The target was a deoxyribonuclease gamma-like protein from Centroberyx, possibly a single domain of it: MKVASFNIQKFGINKVSDPNTLNILVKIVSRYDIIVILEVVDISGTSVKTLLDALNTVSRQHHYSLKISSRLGRTRYKEQFMFLYRDDLVDLVGSYQFDDLAIEREDIFARDPYILRFRCLNTVLKDLVMIPVHTKPEDSEKELDELYDVFQHVKRKWKTDNVTAVCRLLTVGFSVFQN

The starting design was a 75-residue minibinder: MRFIYKNDAKKYFSDSNFKFIELLFKYGLIKLSPDDELEIIKAFDGYTYIQKAVARKDENGEKAIYIYAERYPNN

Backbone model:
């Protein structure tokens, strides 16, 4: 199983309307069985449909399905998590929009996780639960504690131990200069 | 658990990024079978940056997490 998270940075109309950018995005996304895309900012839904249609136009061996979260964030600058997956290889069997206020903790996530459960068609009894994380690495201990609570919640809710977090990379250019 | 860094993987990402990924593995928040591959991707300033993690056996036959990092021009 090849899974990925991809921060396209402000994924919207400007990116998909550039043919070179769209082609690069399709080439990247087409490598994976399941990919979560971060920073989806286009409220029209046009950018998401454009990418899905382009992906399914060029893909010969696989068909892709889409699942997208509600709009998330505490400011006017909302984002969505978007999953693209090869529906000939995996079934989507559950989805859950986490709300940390429901567990009576401080509102800790800038973007509450949108959690998906997949069933792998090629393996017996293999479910994969993916929890996308859109956080800063410098807050790792605090965010790890909070993510652990989310894991325990999801494990109880869905009665499975096969739960995997997927992370975004924080601004890679700044990290390169620090090394 | 042992982490093995390949292809100068630390060149493209901060130490705090790798510390966070290692903690996720150590606490069992990321689980990889030998058939699984996890990638984290960012396209920035004309390059695509890929961090990759795979579970393989090391030279002693023990499970290890191999971490690669690469960049490619988008052209």
């Amino acid at each position: 199983m090849k899974v990925a998270s991809f921060n396209i940075q402000k994924f919207g109309i400007n990116k998909v309307s550039d043919p070179n950018t769209l082609n690069i995005l399709v080439k990247i996304v087409s490598r994976y069985d399941i990919i979560v895309i971060l920073e989806v900012v286009d409220i029209s839904g046009t950018s998401v449909k454009t990418l899905l249609d382009a992906l399914n136009t060029v893909s010969r061996q696989h068909h892709y399905s889409l699942k997208i979260s509600s709009r998330l964030g505490r400011t006017r600058y909302k984002e969505q998590f978007m999953f693209l997956y090869r529906d000939d290889l995996v079934d989507l069997v559950g989805s859950y929009q986490f709300d940390d206020l429901a567990i009576e903790r401080e509102d800790i996530f800038a973007r509450d996780p949108y959690i998906l459960r997949f069933r792998c068609l090629n393996t017996v009894l293999k479910d994969l639960v993916m929890i996308p994380v859109h956080t800063k690495p410098e807050d790792s201990e605090k965010e790890l504690d909070e993510l652990y609570d989310v894991f325990q919640h999801v494990k109880r809710k869905w009665k499975t131990d096969n739960v995997t977090a997927v992370c975004r990379l924080l601004t890679v250019g700044f990290s390169v200069f620090q090394n | 658990m042992r982490f093995i860094y390949k292809n100068d993987a630390k060149k493209y990402f901060s130490d705090s990024n790798f510390k966070f990924i290692e903690l996720l593995f150590k606490y069992g928040l990321i689980k990889l079978s030998p058939d699984d591959e996890l990638e984290i991707i960012k396209a920035f300033d004309g390059y695509t940056y890929i961090q990759k993690a795979v579970a393989r056996k090391d030279e002693n036959g023990e499970k290890a997490i191999y971490i690669y990092a690469e960049r490619y021009p988008n052209n």

The site centred on the target's N-terminal strand, Met1 to Asn7, which paired with the binder's second strand through backbone hydrogen bonds. Side chains from that binder strand reached target Phe6, Ile28, Arg31 and Tyr32, while the binder's first helix and the following loop covered a helical surface running from target Ser140 to Phe151. All structures and outcomes described here were computed, and nothing was measured. Each variant was made from, and compared with, the best design so far, termed the template.

The first variant combined K11E, G28Y and E37V and came out far behind in the prediction. In the binder's loops, Lys11 had made no lasting contact and Gly28 had only grazed target Phe151, whereas Glu37 on the second strand had paired with target Met1 and Val3 and rested against Lys2. The variant could not be placed reliably on the target, and no single mutation could be blamed.

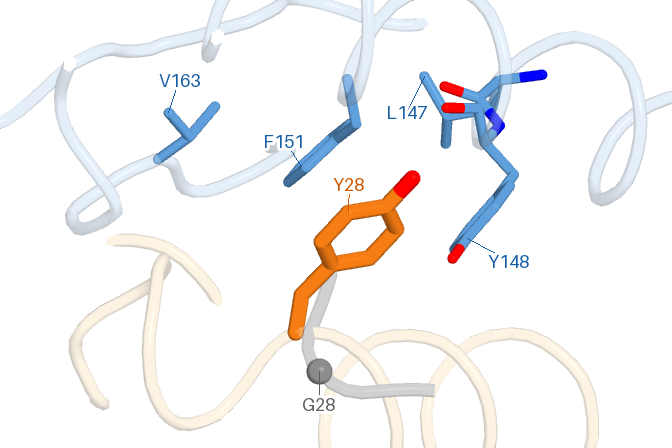
G28Y, laid onto the template's pose near target Leu147, Tyr148 and Phe151, with the old side chain in gray, the new one in orange and target residues in blue. Here and below, any dashes link polar atoms that lie close in one sampled model; the description keeps to bonds found in a majority of the models.

With I41E, on the second strand, the modelled interface deteriorated. Binder Ile41 had formed backbone hydrogen bonds with target Ser5 and Asn7 while its side chain lay among Phe6, Ile28 and Tyr32. The variant had no dependable binding geometry, probably because a charged carboxylate is costly to bury among such nonpolar groups.

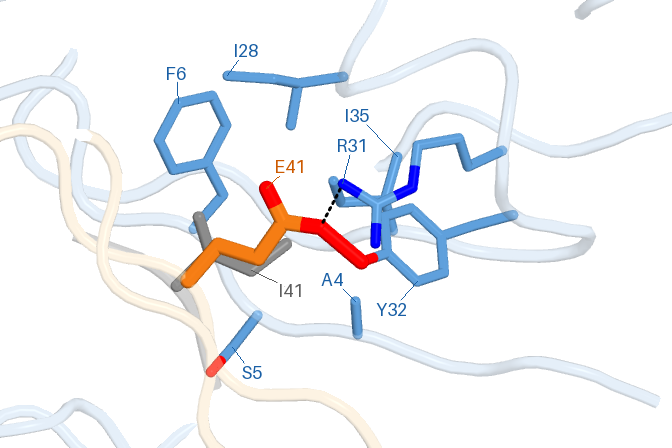
I41E among target Phe6, Ile28, Arg31 and Tyr32.

N17Q, in the first helix, left the prediction about level, and the template was retained. Binder Asn17 had no persistent partner, and although the binder shifted, the longer glutamine merely brushed target Phe174.

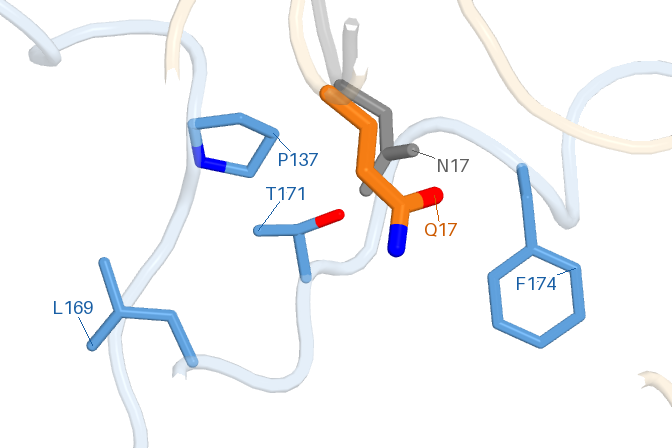
N17Q near target Pro137, Thr171 and Phe174.

The charge reversal K42D, on the second strand, came out ahead and became the template. Binder Lys42 had lightly touched target Phe6, Asn7 and Gln9, and the aspartate was just as loosely associated with Asn7 and Leu170 to Val172. Next door, however, binder Ala43 gained a backbone hydrogen bond with target Asn7. This longer strand pairing may have outweighed the packing lost by binder Ile41, Ala43 and Asn74 against target Ile28, Phe6 and Ile24, respectively.

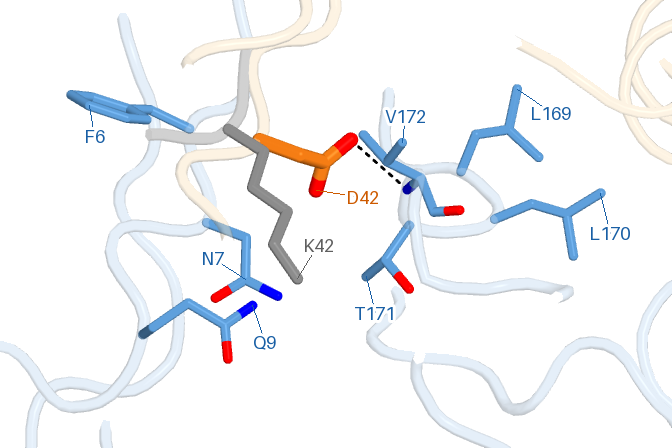
K42D with target Phe6, Asn7, Gln9 and Leu169 to Val172.

When L38A, I41Y and F44M were introduced together on the same strand, the modelled interface deteriorated sharply. Binder Leu38 had lain against target Val3, Ile41 against Phe6 and Tyr32, and Phe44 against Val176. No trustworthy pose emerged for the variant. Lost packing at position 38 or crowding at position 41 could have contributed, but the effects were not separated.

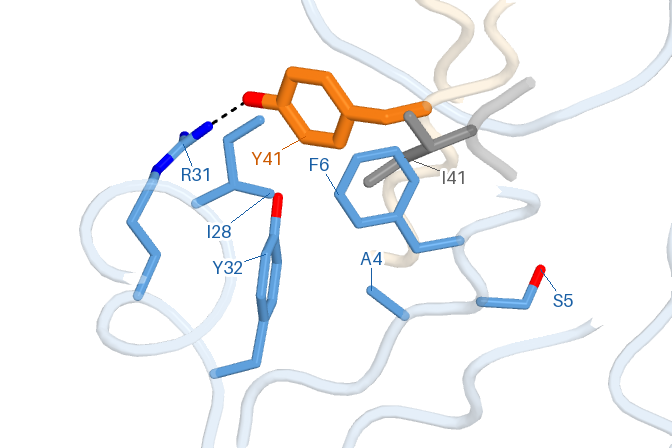
I41Y beside target Phe6, Ile28 and Tyr32.

The variant carrying K31Q, E37Q and I40L fell behind in the prediction. In the binder, loop residue 31 exchanged a glancing contact with target Thr164 for packing against Val166. Gln37 kept its backbone pairing and leaned on target Lys2, while Leu40 met target Leu170 where Ile40 had only skimmed Ser5 and Arg168. These apparent gains did not explain the result.

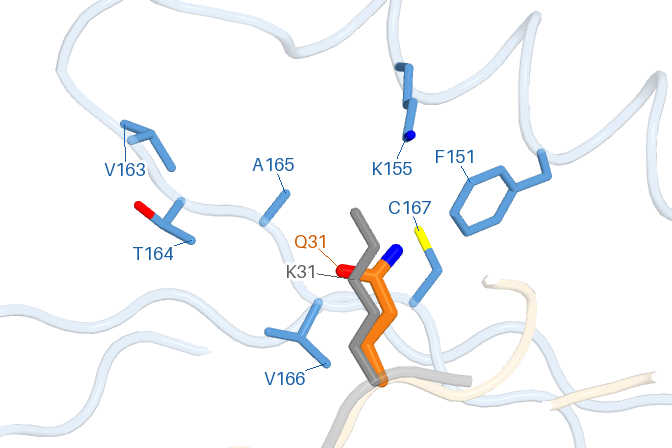
K31Q near target Phe151, Thr164 and Val166.

D36P, at the start of the second strand, came out far behind the template. Binder Asp36 had formed a salt bridge with target Lys126, whereas proline settled against Met1, Val3, Leu125 and Leu128. The binder moved, its Asn17 gained a hydrogen bond to target Thr171, and its Asp35 traded backbone pairing with target Met1 for a different hydrogen bond. Nonpolar contact apparently could not compensate for the lost charge pair and the disturbed strand end.

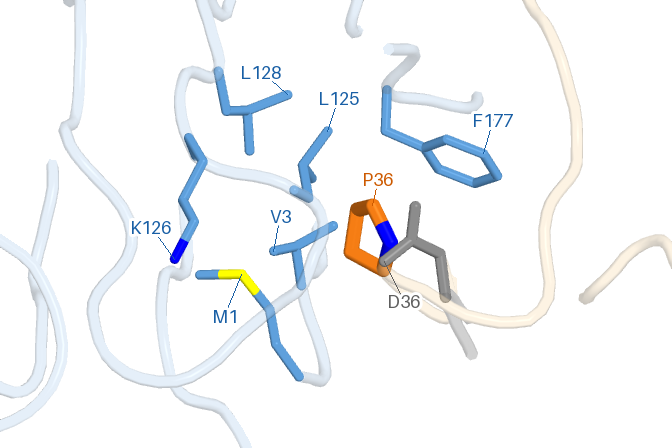
D36P with target Met1, Val3, Leu125, Lys126 and Leu128.

The modelled interface also deteriorated with I40A. In place of the faint contacts of binder Ile40 with target Ser5 and Arg168, alanine sat against Arg168 and Leu169. The binder shifted, bringing its Phe13, Phe20 and Lys31 to target Leu170, Thr135 and Thr164, respectively. Isoleucine may have supported a more favorable arrangement, although the contacts alone did not show why.

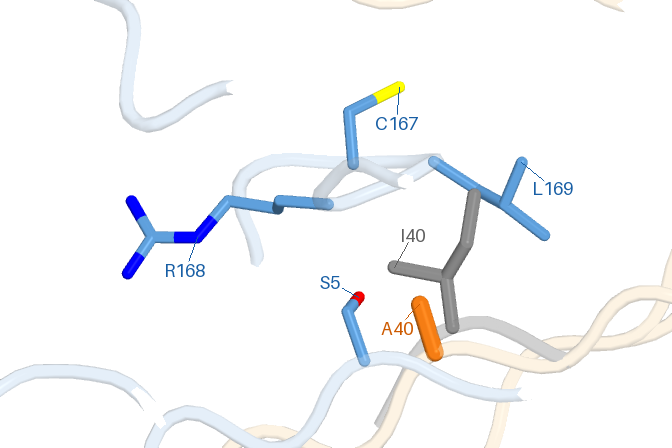
I40A beside target Ser5, Arg168 and Leu169.

D36N put the design far behind in the prediction. Asparagine resembles aspartate in size but has no charge, and the salt bridge to target Lys126 gave way to slight contact with Met1 and Leu125. The displaced binder gained hydrogen bonds to target Thr164 and Thr171. Together with the proline variant, this suggested that the negative charge at binder position 36 mattered.

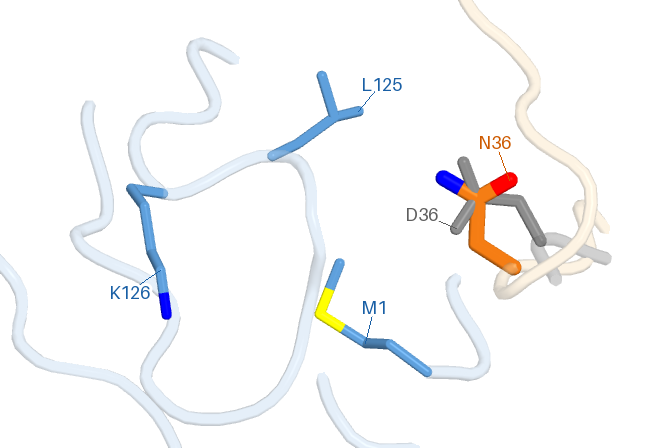
D36N near target Met1, Leu125 and Lys126.

A large deterioration of the modelled interface followed L24M, E37N and Y49F. Binder residue 24, in the first helix, moved from target Leu169 to Leu144 and Leu147, and Phe49 on the third strand reached target Thr171, where tyrosine had had no regular partner. Binder Asn37 no longer paired with target Met1 and Val3, and binder Asp35 lost its backbone bond to Met1. Fraying of the strand in this shifted pose was a plausible cause, though it could not be assigned to one mutation.

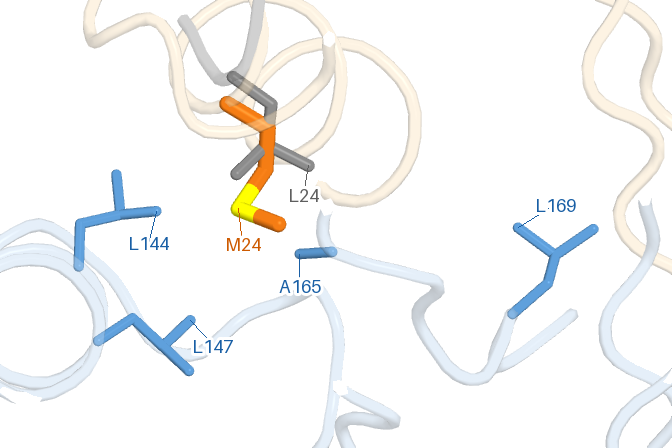
L24M among target Leu144, Leu147, Ala165 and Leu169.

K31F, in the loop after the first helix, came out behind. Binder Lys31 had been in marginal contact with target Thr164, and the phenylalanine found no stable partner as the pose changed. So small a loss of contact offered little explanation.

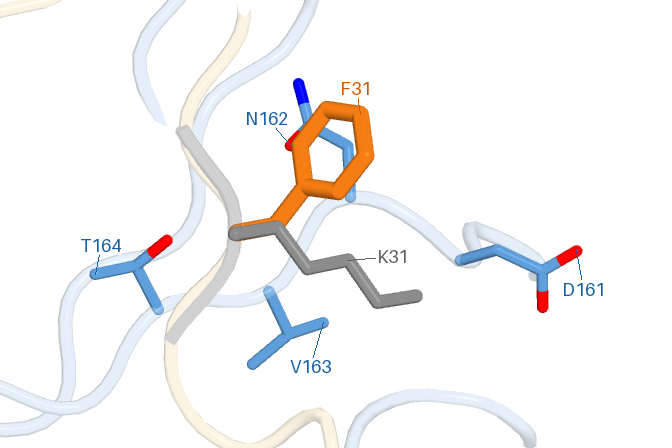
K31F alongside target Asp161 to Thr164.

With T48I, on the third strand, the modelled interface improved, and the mutation joined K42D in the template. Binder Thr48 had not engaged the target consistently, but isoleucine packed against target Ile28. It preserved the beta-branching that suits a strand while presumably offering a better match to this hydrophobic patch.

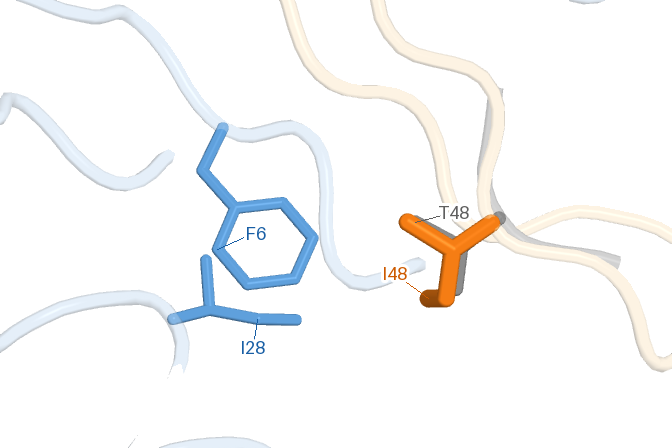
T48I with target Phe6 and Ile28.

The combination of N17M, E39D and A43D came out ahead in the prediction, and all three were carried forward. Binder Met17 lost the asparagine's fleeting contacts with target Val172 and Ser175. The shorter Asp39 kept its backbone pairing and its hydrogen bond to target Tyr32 but gave up the salt bridge with Arg31. Binder Asp43 retained the alanine's contacts with target Asn7 and Ile8, adding a backbone hydrogen bond to Gln9 and a salt bridge with Lys15. These additions may have driven the gain, but no variant isolated them. The accompanying shift also brought binder Lys52 near the like-charged target Arg31.

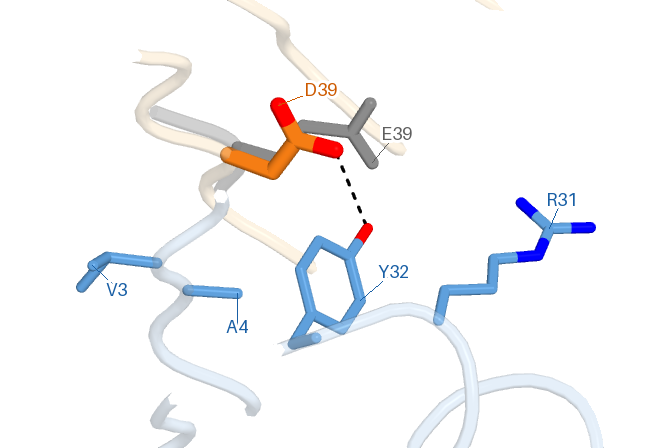
E39D near target Val3, Ala4, Arg31 and Tyr32.

N74L, in the C-terminal loop, made no appreciable difference to the prediction and was not kept. Leucine rested on target Ile24, which asparagine had only grazed, and binder Asp39 gained contact with target Ala4. This extra packing seemed to count for little.

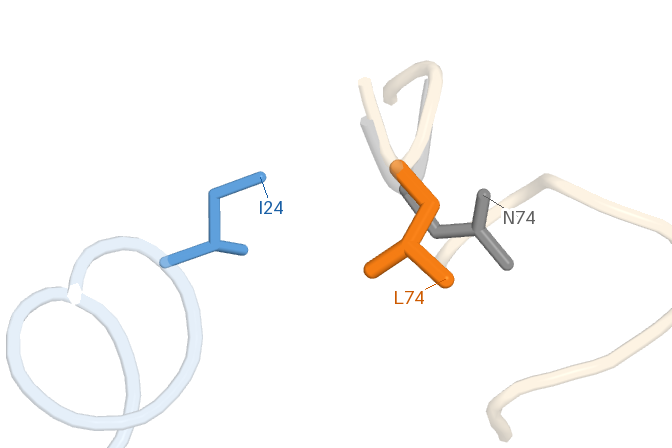
N74L beside target Ile24.

S16E, in the first helix, came out roughly even with the template, which remained in place. Glutamate reached target Pro137, where binder Ser16 had made no sustained contact, but a proline offers a carboxylate no complementary charge.

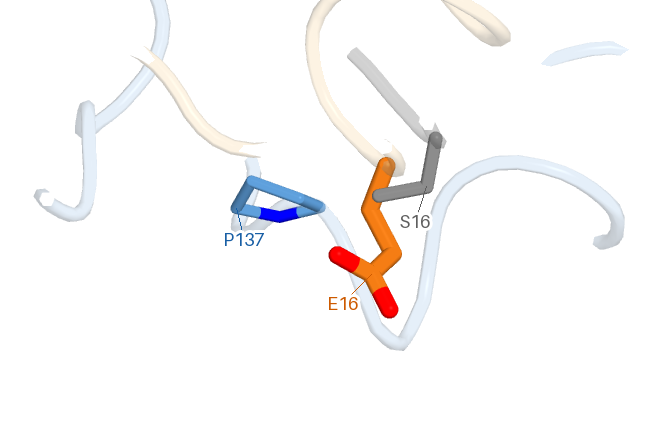
S16E beside target Pro137.

The best design therefore carried N17M, E39D, K42D, A43D and T48I. It came out far ahead of the starting design, with a confidently predicted interface, and had this sequence: MRFIYKNDAKKYFSDSMFKFIELLFKYGLIKLSPDDELDIIDDFDGYIYIQKAVARKDENGEKAIYIYAERYPNN

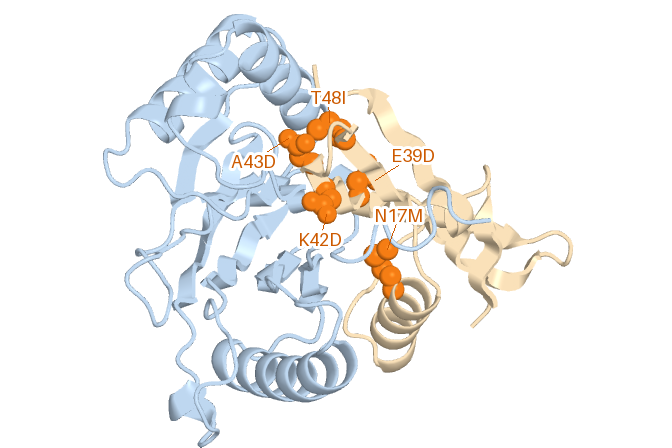
The final complex, with the target in pale blue, the binder in pale orange and side chains that differ from the start as orange spheres.

Overall, the predictions favored a binder whose backbone, from Asp35 to Asp43, paired along target Met1 to Asn7. Aliphatic side chains supported this pairing, with binder Leu38 on target Val3, and binder Ile41 and Ile48 on the patch formed by target Phe6, Ile28 and Tyr32. The binder's aromatic and aliphatic Phe20, Leu23, Tyr27 and Leu29 covered the target's helical surface. Acidic residues suited the rest of the strand, where binder Glu37, Asp39, Asp42 and Asp43 met target Lys2, Tyr32, Gln9 and Lys15, respectively. Aspartate was also preferred at binder position 36, although its salt bridge to target Lys126 was not among the final contacts.

The predictions disfavored removing that charge, burying an acid at binder position 41, trimming Ile40 to alanine or placing phenylalanine at position 31. Every variant that replaced binder Glu37 or introduced Tyr41 also fell behind, though always alongside other mutations. Extra peripheral contacts brought little predicted benefit, and the favored designs kept the paired strand intact while adding complementary contacts along and beside it.